# Recognition of ribosomal protein bL27 by a helical minibinder

The surface covered by the binder was a patch of loops and strands, where lysine and arginine side chains lay beside aliphatic and aromatic ones. It belonged to large ribosomal subunit protein bL27 from the Parcubacteria group, and the binder was a three-helix protein of 78 residues. All structures and binding outcomes here were computed, not measured.

Target sequence: MAHRKAGGSTQLGRDSISKRLGVKIFGNQAVQKGQIIVRQRGTKYKPGKNVKRAEDDTLFAMQDGLVQFKAKKTLSFTGKLTKKTFVSVVEKNPKKSTTQKSAKKK

Starting binder: DLLAELRRFYREFNRLDDQGDEAAYRRLRRYFKRYLADRFRAYFERYREENADDEDLVVFAEQMLEWMDELDEEDEDQ

Predicted structure:
Amino acid sequence: MAHRKAGGSTQLGRDSISKRLGVKIFGNQAVQKGQIIVRQRGTKYKPGKNVKRAEDDTLFAMQDGLVQFKAKKTLSFTGKLTKKTFVSVVEKNPKKSTTQKSAKKK
Amino acid sequence: DLLAELRRFYREFNRLDDQGDEAAYRRLRRYFKRYLADRFRAYFERYREENADDEDLVVFAEQMLEWMDELDEEDEDQ
């Protein structure tokens, strides 16, 4: 069917809820297990601690915590030092465990 | 505070994208580009310069600048 022609995007469906790429949760922000931190094609961002890479290169949290982006120099497969950015989830500040009071009062 | 405001916008963009609500997404993008984007871009360009010795902070600033570039490239019709 001739729907959209020339110059326009076609109505192919946005890949069944086409999702735009990019960082979804900034550094130092809270994240829950299973939440997506980065959508990417390829591995611009590398999985670090408590982050896993899905088949489509999406990075998601393996546990609750705070998102952390760290630049590191790493050896590429060509043997050259390059800067890579790793995405990790770190535990929230233990002092934030307010609970030491409310949860323990039985 | 400017950063907290940006975070709210960024979360709303992501929410609308996840829902597939393209009309609302494009409306928000048009508003953001019209009224806010230049201010946020200037903020992160300065942030990057002021924090050039901390590569993690530079990464953050570059993430935001890249996102704003992508909003411009999605110009219309996306």
């Amino acid at each position: 069917m001739a729907h959209r022609k020339a110059g326009g995007s076609t109505q192919l469906g946005r890949d069944s809820i086409s999702k735009r790429l990019g960082v979804k949760i900034f550094g130092n922000q809270a994240v829950q297990k299973g939440q997506i931190i980065v959508r990417q094609r390829g591995t611009k961002y590398k999985p670090g601690k408590n982050v896993k890479r899905a088949e489509d290169d999406t990075l998601f949290a393996m546990q609750d915590g705070l998102v952390q982006f760290k630049a590191k120099k790493t050896l590429s497969f060509t043997g050259k030092l390059t800067k890579k950015t790793f995405v990790s989830v770190v535990e929230k500040n233990p002092k934030k465990s307010t609970t030491q009071k409310s949860a323990k009062k039985k | 505070d400017l950063l907290a405001e940006l975070r709210r916008f960024y979360r709303e963009f992501n929410r609308l994208d996840d829902q597939g609500d393209e009309a609302a997404y494009r409306r928000l993008r048009r508003y953001f580009k019209r009224y806010l984007a230049d201010r946020f871009r200037a903020y992160f360009e300065r942030y990057r310069e002021e924090n050039a010795d901390d590569e993690d902070l530079v990464v953050f600033a570059e993430q935001m600048l890249e996102w704003m570039d992508e909003l411009d490239e999605e110009d219309e019709d996306q």

In the starting model, binder helix 1 ran along the target loop from K19 to F26. Helix 2 approached target R20, while helix 3 reached target R20, F26, K44, Y45, F69 and K83. Each trial altered the current lead, initially this starting binder, and was judged against it.

## 1. E55D

E55D, in helix 3, was predicted to be harmless but brought no gain. The shorter acid lost the salt bridge to target K83, and as the binder repositioned, its R7 left target Q29. Neither contact seemed to contribute much, and the edit was not kept.

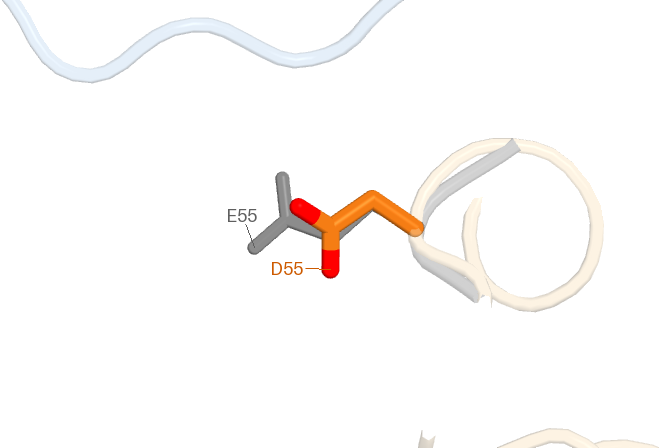
E55D, with the old binder laid onto the new pose, has its old side chain in gray and its new one in orange, with no target residue (blue in other close-ups) near enough to draw. Dashes in these pictures mark polar contacts in a single prediction; only those that persist from model to model count as bonds in the text.

## 2. Y10F+N14D+D18Q

The helix 1 combination Y10F+N14D+D18Q gave a large predicted loss and was discarded. Binder Y10 and N14 had hydrogen-bonded to the target backbone at V23 and K24, respectively, while binder D18 lay against target K19. Phenylalanine lacks the hydroxyl and aspartate the amide donor, so lost hydrogen bonds were a plausible cause. However, the variant could not be placed reliably, and no edit could be singled out.

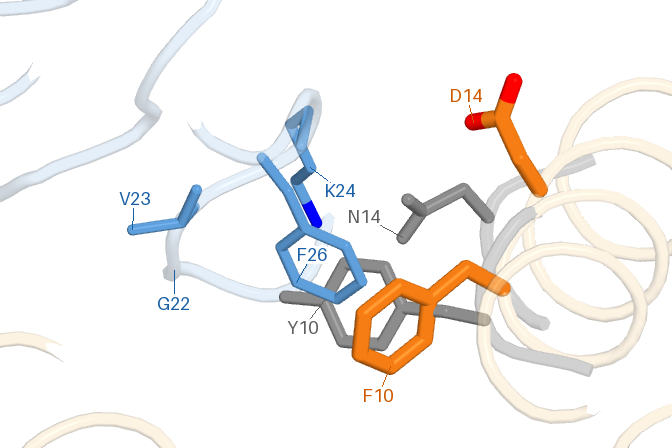
Y10F and N14D are laid onto the earlier pose beside target G22, V23, K24 and F26.

## 3. Y10H

With Y10H, the design was far more likely to bind, by the model, and became the current lead. Histidine preserved tyrosine's hydrogen bond to the target V23 backbone and its contacts with target K24 and F26, giving up only the packing against V23. The binder resettled, and its D56 formed a salt bridge with target K70. The smaller ring may have allowed a better overall fit while still satisfying the backbone.

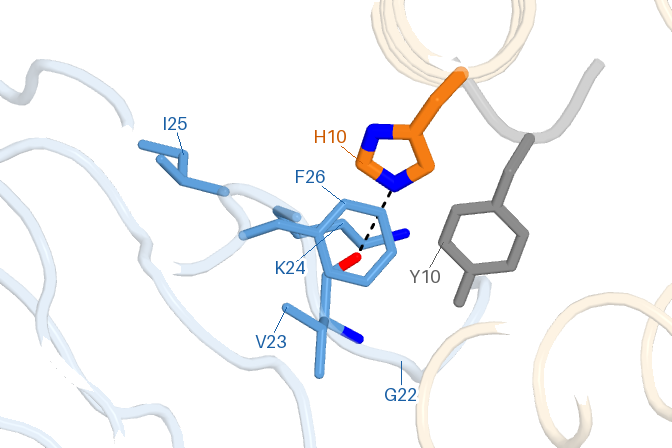
Y10H is shown with target residues G22 through F26.

## 4. D17F+Y25W+E74Q

D17F+Y25W+E74Q, with an edit in each helix, badly underperformed in silico and was dropped. The original residues converged on target R20, with binder D17 and E74 supplying salt bridges and Y25 a surface to rest on. Removing charge while adding bulk probably spoiled this site, though the variant yielded no trustworthy complex to inspect.

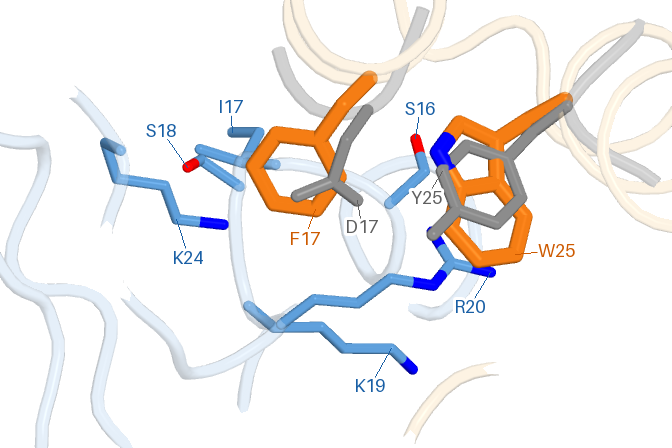
D17F and Y25W are laid onto the earlier pose near target S16 through R20 and K24.

## 5. D17Q

The predicted effect of D17Q, in helix 1, was strongly negative, so aspartate stayed. Glutamine abandoned the salt bridge with target R20 and instead lay against target I17, hydrogen-bonding to its backbone. In the altered pose, binder Y25 also met target I17, and binder Q63 leaned on target Y45. These new contacts apparently could not replace the charge pair.

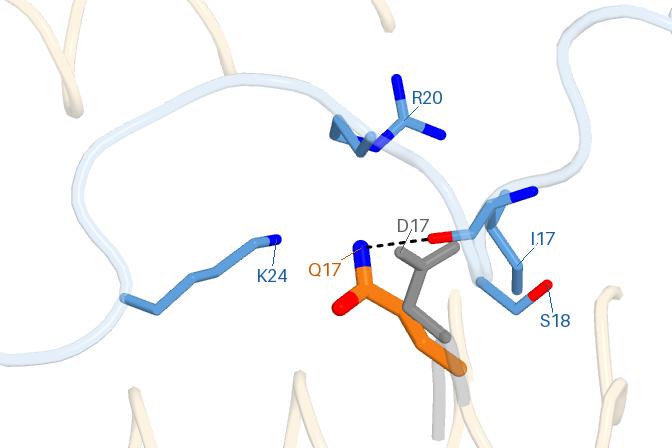
D17Q appears with target I17, S18, R20 and K24, the old binder laid onto the new pose.

## 6. L3V+D17G+M64F

L3V+D17G+M64F was predicted to be very harmful and was rejected. Binder position 3 had no lasting partner before or after, and F64, like methionine, lay against target F26. Glycine at binder position 17 lost target R20 and only grazed S16.

The binder moved, losing the links from its E22, Q63 and E66 to target R20, Y45 and K44, while other residues picked up target F69, K83 and K44. Given trial 5, removal of D17 was the likeliest cause, although it was not isolated here.

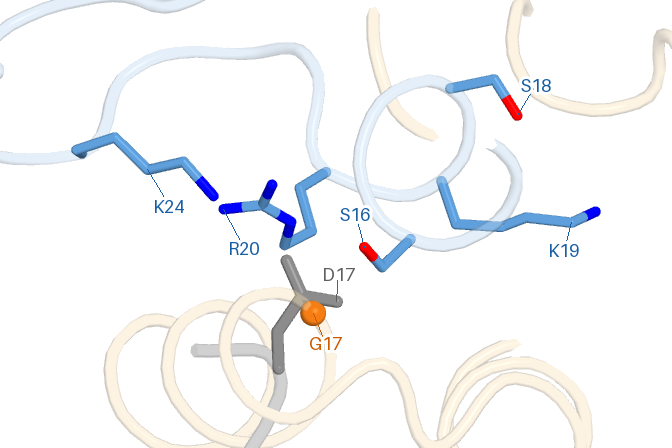
D17G is shown with target S16, S18, K19, R20 and K24.

## 7. Y25N

Y25N, in helix 2, left the design far less likely to bind, by the model, and was not adopted. Tyrosine had rested against target R20, and with asparagine no dependable binding arrangement emerged. An aromatic ring offers arginine a broad face, which a small amide presumably could not supply.

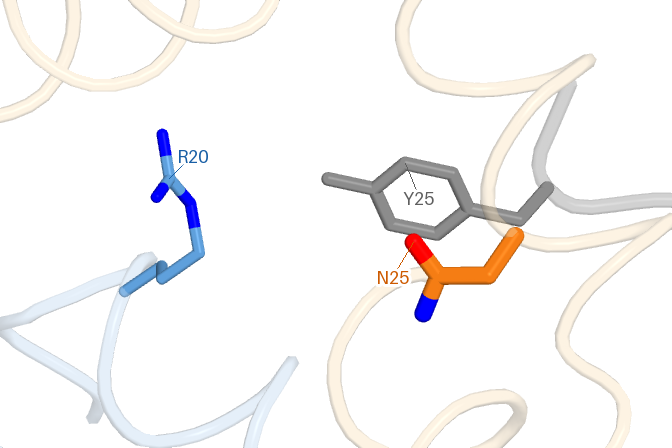
Y25N is shown beside target R20.

## 8. R7Q

R7Q, in helix 1, made essentially no predicted difference, and the current lead stood. Arginine and glutamine both only brushed target Q29, suggesting that the positive charge did little here.

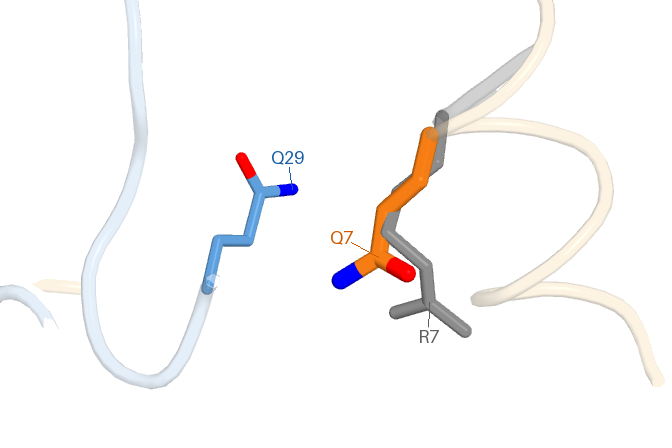
R7Q is shown beside target Q29.

## 9. R7L

R7L outperformed the current lead in silico and replaced it. Leucine traded the glancing contact with target Q29 for packing against target F26, and in the adjusted pose binder E62 paired with target K83. Since glutamine had changed little, the gain probably came from placing a hydrophobic group beside the ring, rather than from removing a charge.

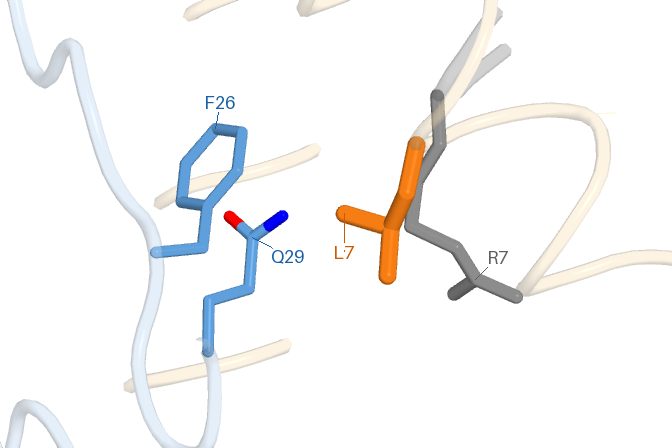
R7L is shown with target F26 and Q29.

## 10. E45R

The charge reversal E45R, in helix 2, was neutral in silico and was not kept. Neither side chain engaged the target consistently. Binder V59 lost touch with target A71, and binder E62 with target K83, which suggested that those contacts were dispensable.

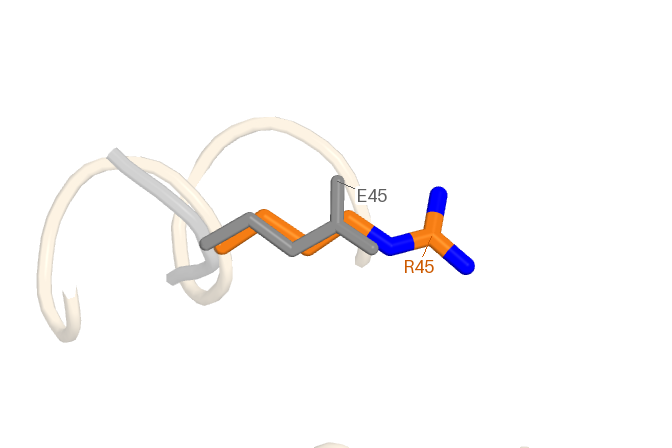
E45R is shown with no target residue near enough to draw.

## 11. N14L

N14L, in helix 1, produced a predicted loss, and asparagine was retained. The binder shifted, and leucine still lay against target K24 but could not hydrogen-bond to its backbone. Packing alone seemed insufficient at this position.

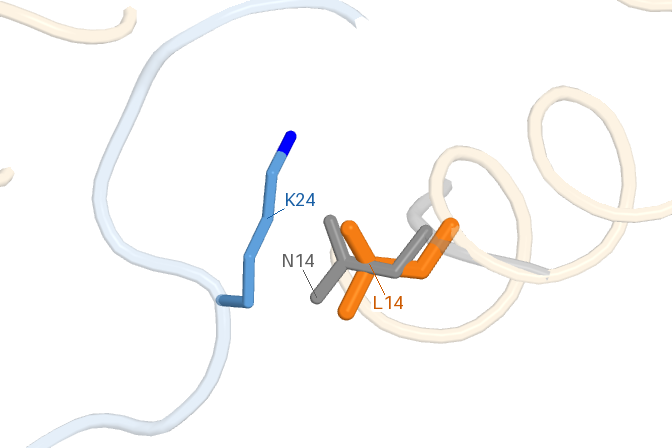
N14L is shown beside target K24.

## 12. R11L+D54N+E55D

R11L+D54N+E55D came out about level in silico, leaving the current lead in place. In helix 1, L11 gave up a faint contact with target Q29. Binder loop position 54 remained unengaged, and position 55 still skimmed target A71, K73 and K83. Elsewhere, packing with target K19 and A71 was lost, and binder Q63 gained target V23. All the edited sites appeared peripheral.

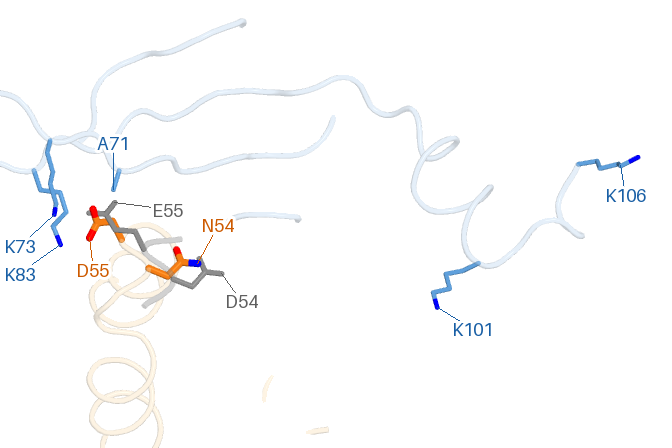
E55D and D54N are shown with target residues including A71, K73 and K83.

## 13. N14Q+Y43N+Q63Y

A large predicted loss followed N14Q+Y43N+Q63Y, which was set aside. Binder N14 had bonded to the target K24 backbone, while Q63, in helix 3, had touched target F26 and F69 and hydrogen-bonded to Y45. Larger side chains may have fitted neither site. Binder Y43 had no regular target partner but might have supported the fold. The variant's placement was too uncertain to separate these possibilities.

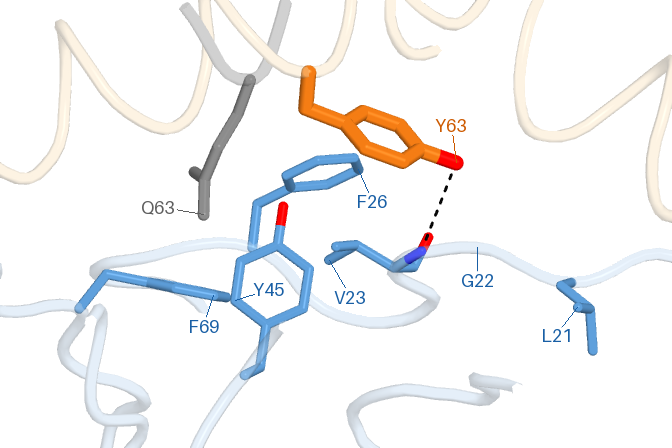
Q63Y is shown with target residues including V23, F26, Y45 and F69.

## 14. D17W

D17W underperformed by a wide margin in silico and was discarded. Aspartate had held both the backbone and the charged side chain of target R20, whereas tryptophan settled against target I17 and S18. The binder moved, and its E22 also lost target R20. As with glutamine, contacts further along the target chain apparently could not compensate for the missing acid.

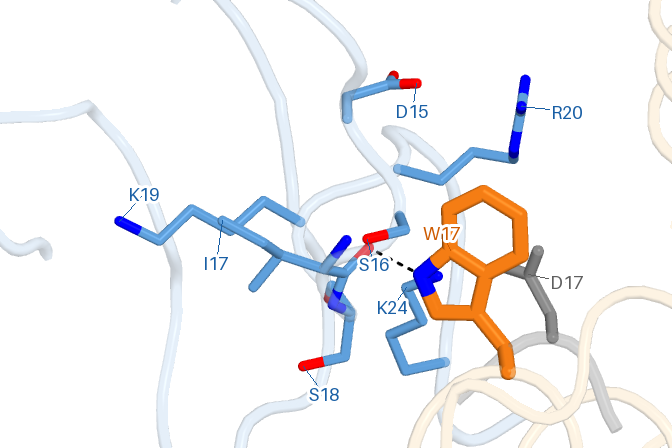
D17W is shown with target D15 through R20 and K24.

## 15. H10E+E22D+D56Y

For H10E+E22D+D56Y, the predicted effect was sharply negative, and nothing was carried forward. The edits removed the ring that bonded to the target V23 backbone, shortened an acid paired with target R20, and replaced the acid paired with target K70. Any of these could have mattered, and the model offered no reliable complex to distinguish them.

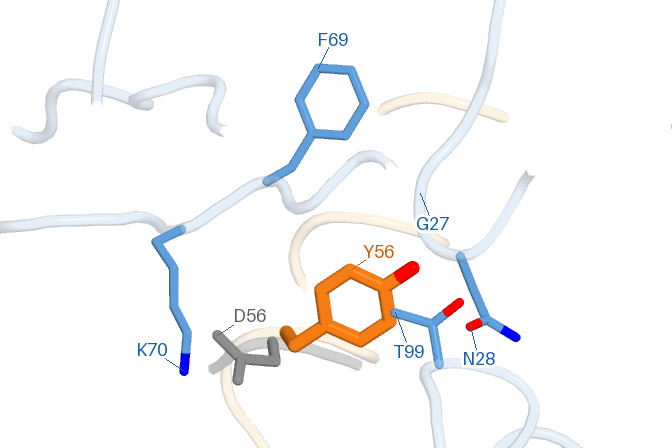
D56Y is laid onto the earlier pose near target G27, N28, F69, K70 and T99.

## 16. L7Q+L57I+Q63D

L7Q+L57I+Q63D was much less likely to bind, by the model, and was rejected. Binder L7 and Q63 had both covered target F26, while L57 had no persistent target contact. Trials 8 and 9 implied some cost for glutamine at position 7, and a short, charged aspartate may have suited target F26, Y45 and F69 poorly. This remained an inference, since the variant found no convincing pose.

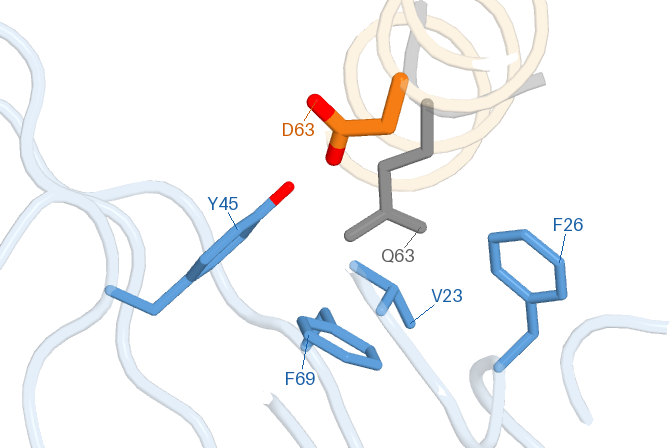
Q63D is laid onto the earlier pose beside target V23, F26, Y45 and F69.

## 17. R11A

R11A, in helix 1, was predicted to be harmless, but it did not displace the current lead. The marginal contact with target Q29 vanished, binder Q63 gained target V23, and binder V59 left target A71. As in trial 12, this arginine seemed unnecessary.

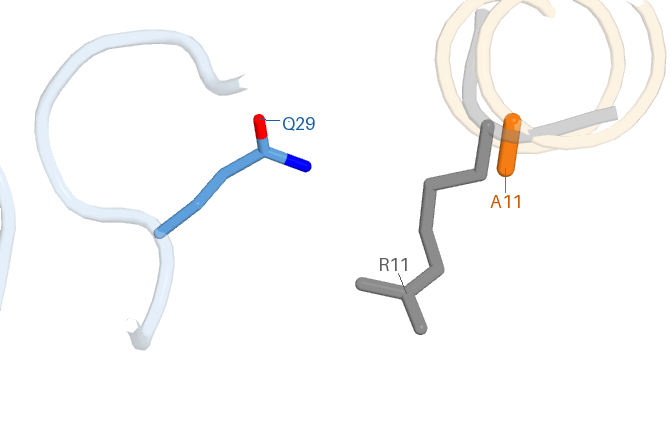
R11A is shown beside target Q29.

## 18. L6F+N14L+E76D

L6F+N14L+E76D was predicted to be harmful and was not kept. In helix 1, F6 newly reached target F26, but binder L7 lost that contact and D17 left target K19. Binder position 76 remained unengaged. Leucine at 14 again lacked the hydrogen bond to the target K24 backbone, which, judging from trial 11, could have accounted for the loss.

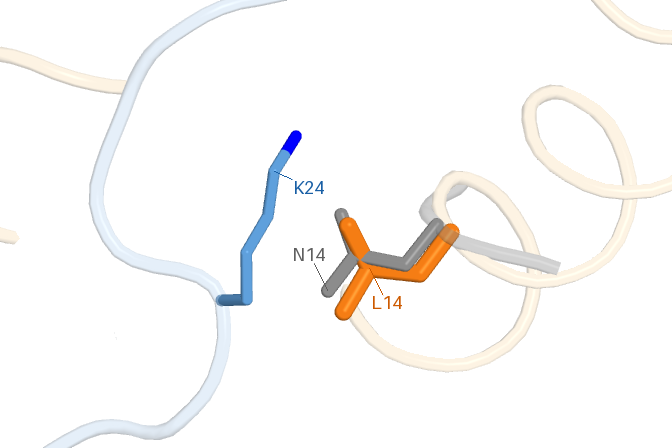
N14L is shown with target K24.

## 19. L6F+M64A+E73A

L6F+M64A+E73A brought a predicted gain and became the current lead. Binder F6 met target F26, which leucine had not, and this time L7 stayed on the ring too. In helix 3, A64 retained only a trace of methionine's contact with target F26, and position 73 had no regular partner either way. The contacts from binder V59 and E62 to target A71 and K83 lapsed. Trimming methionine may have made room for phenylalanine, but no edit could be credited alone.

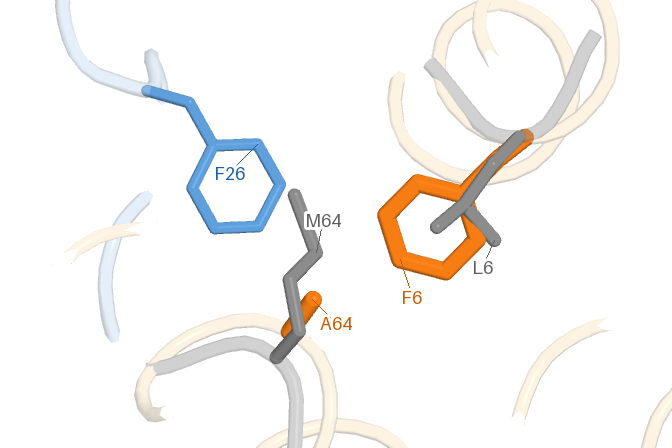
M64A and L6F are shown around target F26.

## The resulting design

The best design came from trial 19 and carried L6F+R7L+Y10H+M64A+E73A. It far outperformed the starting binder in silico, and its interface was modelled with confidence.

Final binder: DLLAEFLRFHREFNRLDDQGDEAAYRRLRRYFKRYLADRFRAYFERYREENADDEDLVVFAEQALEWMDELDAEDEDQ

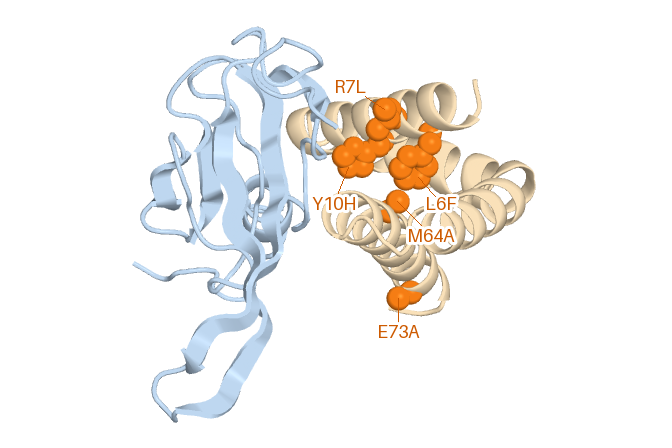
The whole final complex shows the target in pale blue and the binder in pale orange, with side chains that differ from the start as orange spheres.

## What the target wanted

The predictions favored an acidic and aromatic cradle for target R20, formed by binder D17, E22, E74 and Y25, which tolerated the like charge of binder R29 nearby. Single edits supported aspartate at 17 and tyrosine at 25, whereas the other acids were changed only in combinations. Along the target backbone at V23 and K24, the predictions favored compact hydrogen-bonding side chains, namely histidine at binder position 10 and asparagine at 14.

Around target F26, they favored hydrophobic cover from binder L7, with F60 alongside and F6 introduced together with a small residue at 64. Binder Q63 linked this patch to target Y45 and F69, and binder D56 and E66 paired with target K70 and K44, although none of these was tested alone.

The changes to avoid, by the model, were replacing the acid at binder position 17, removing the ring at 25, and trading the hydrogen bond at 14 for packing alone. Edits at the peripheral positions 11, 45, 54 and 55 made little predicted difference.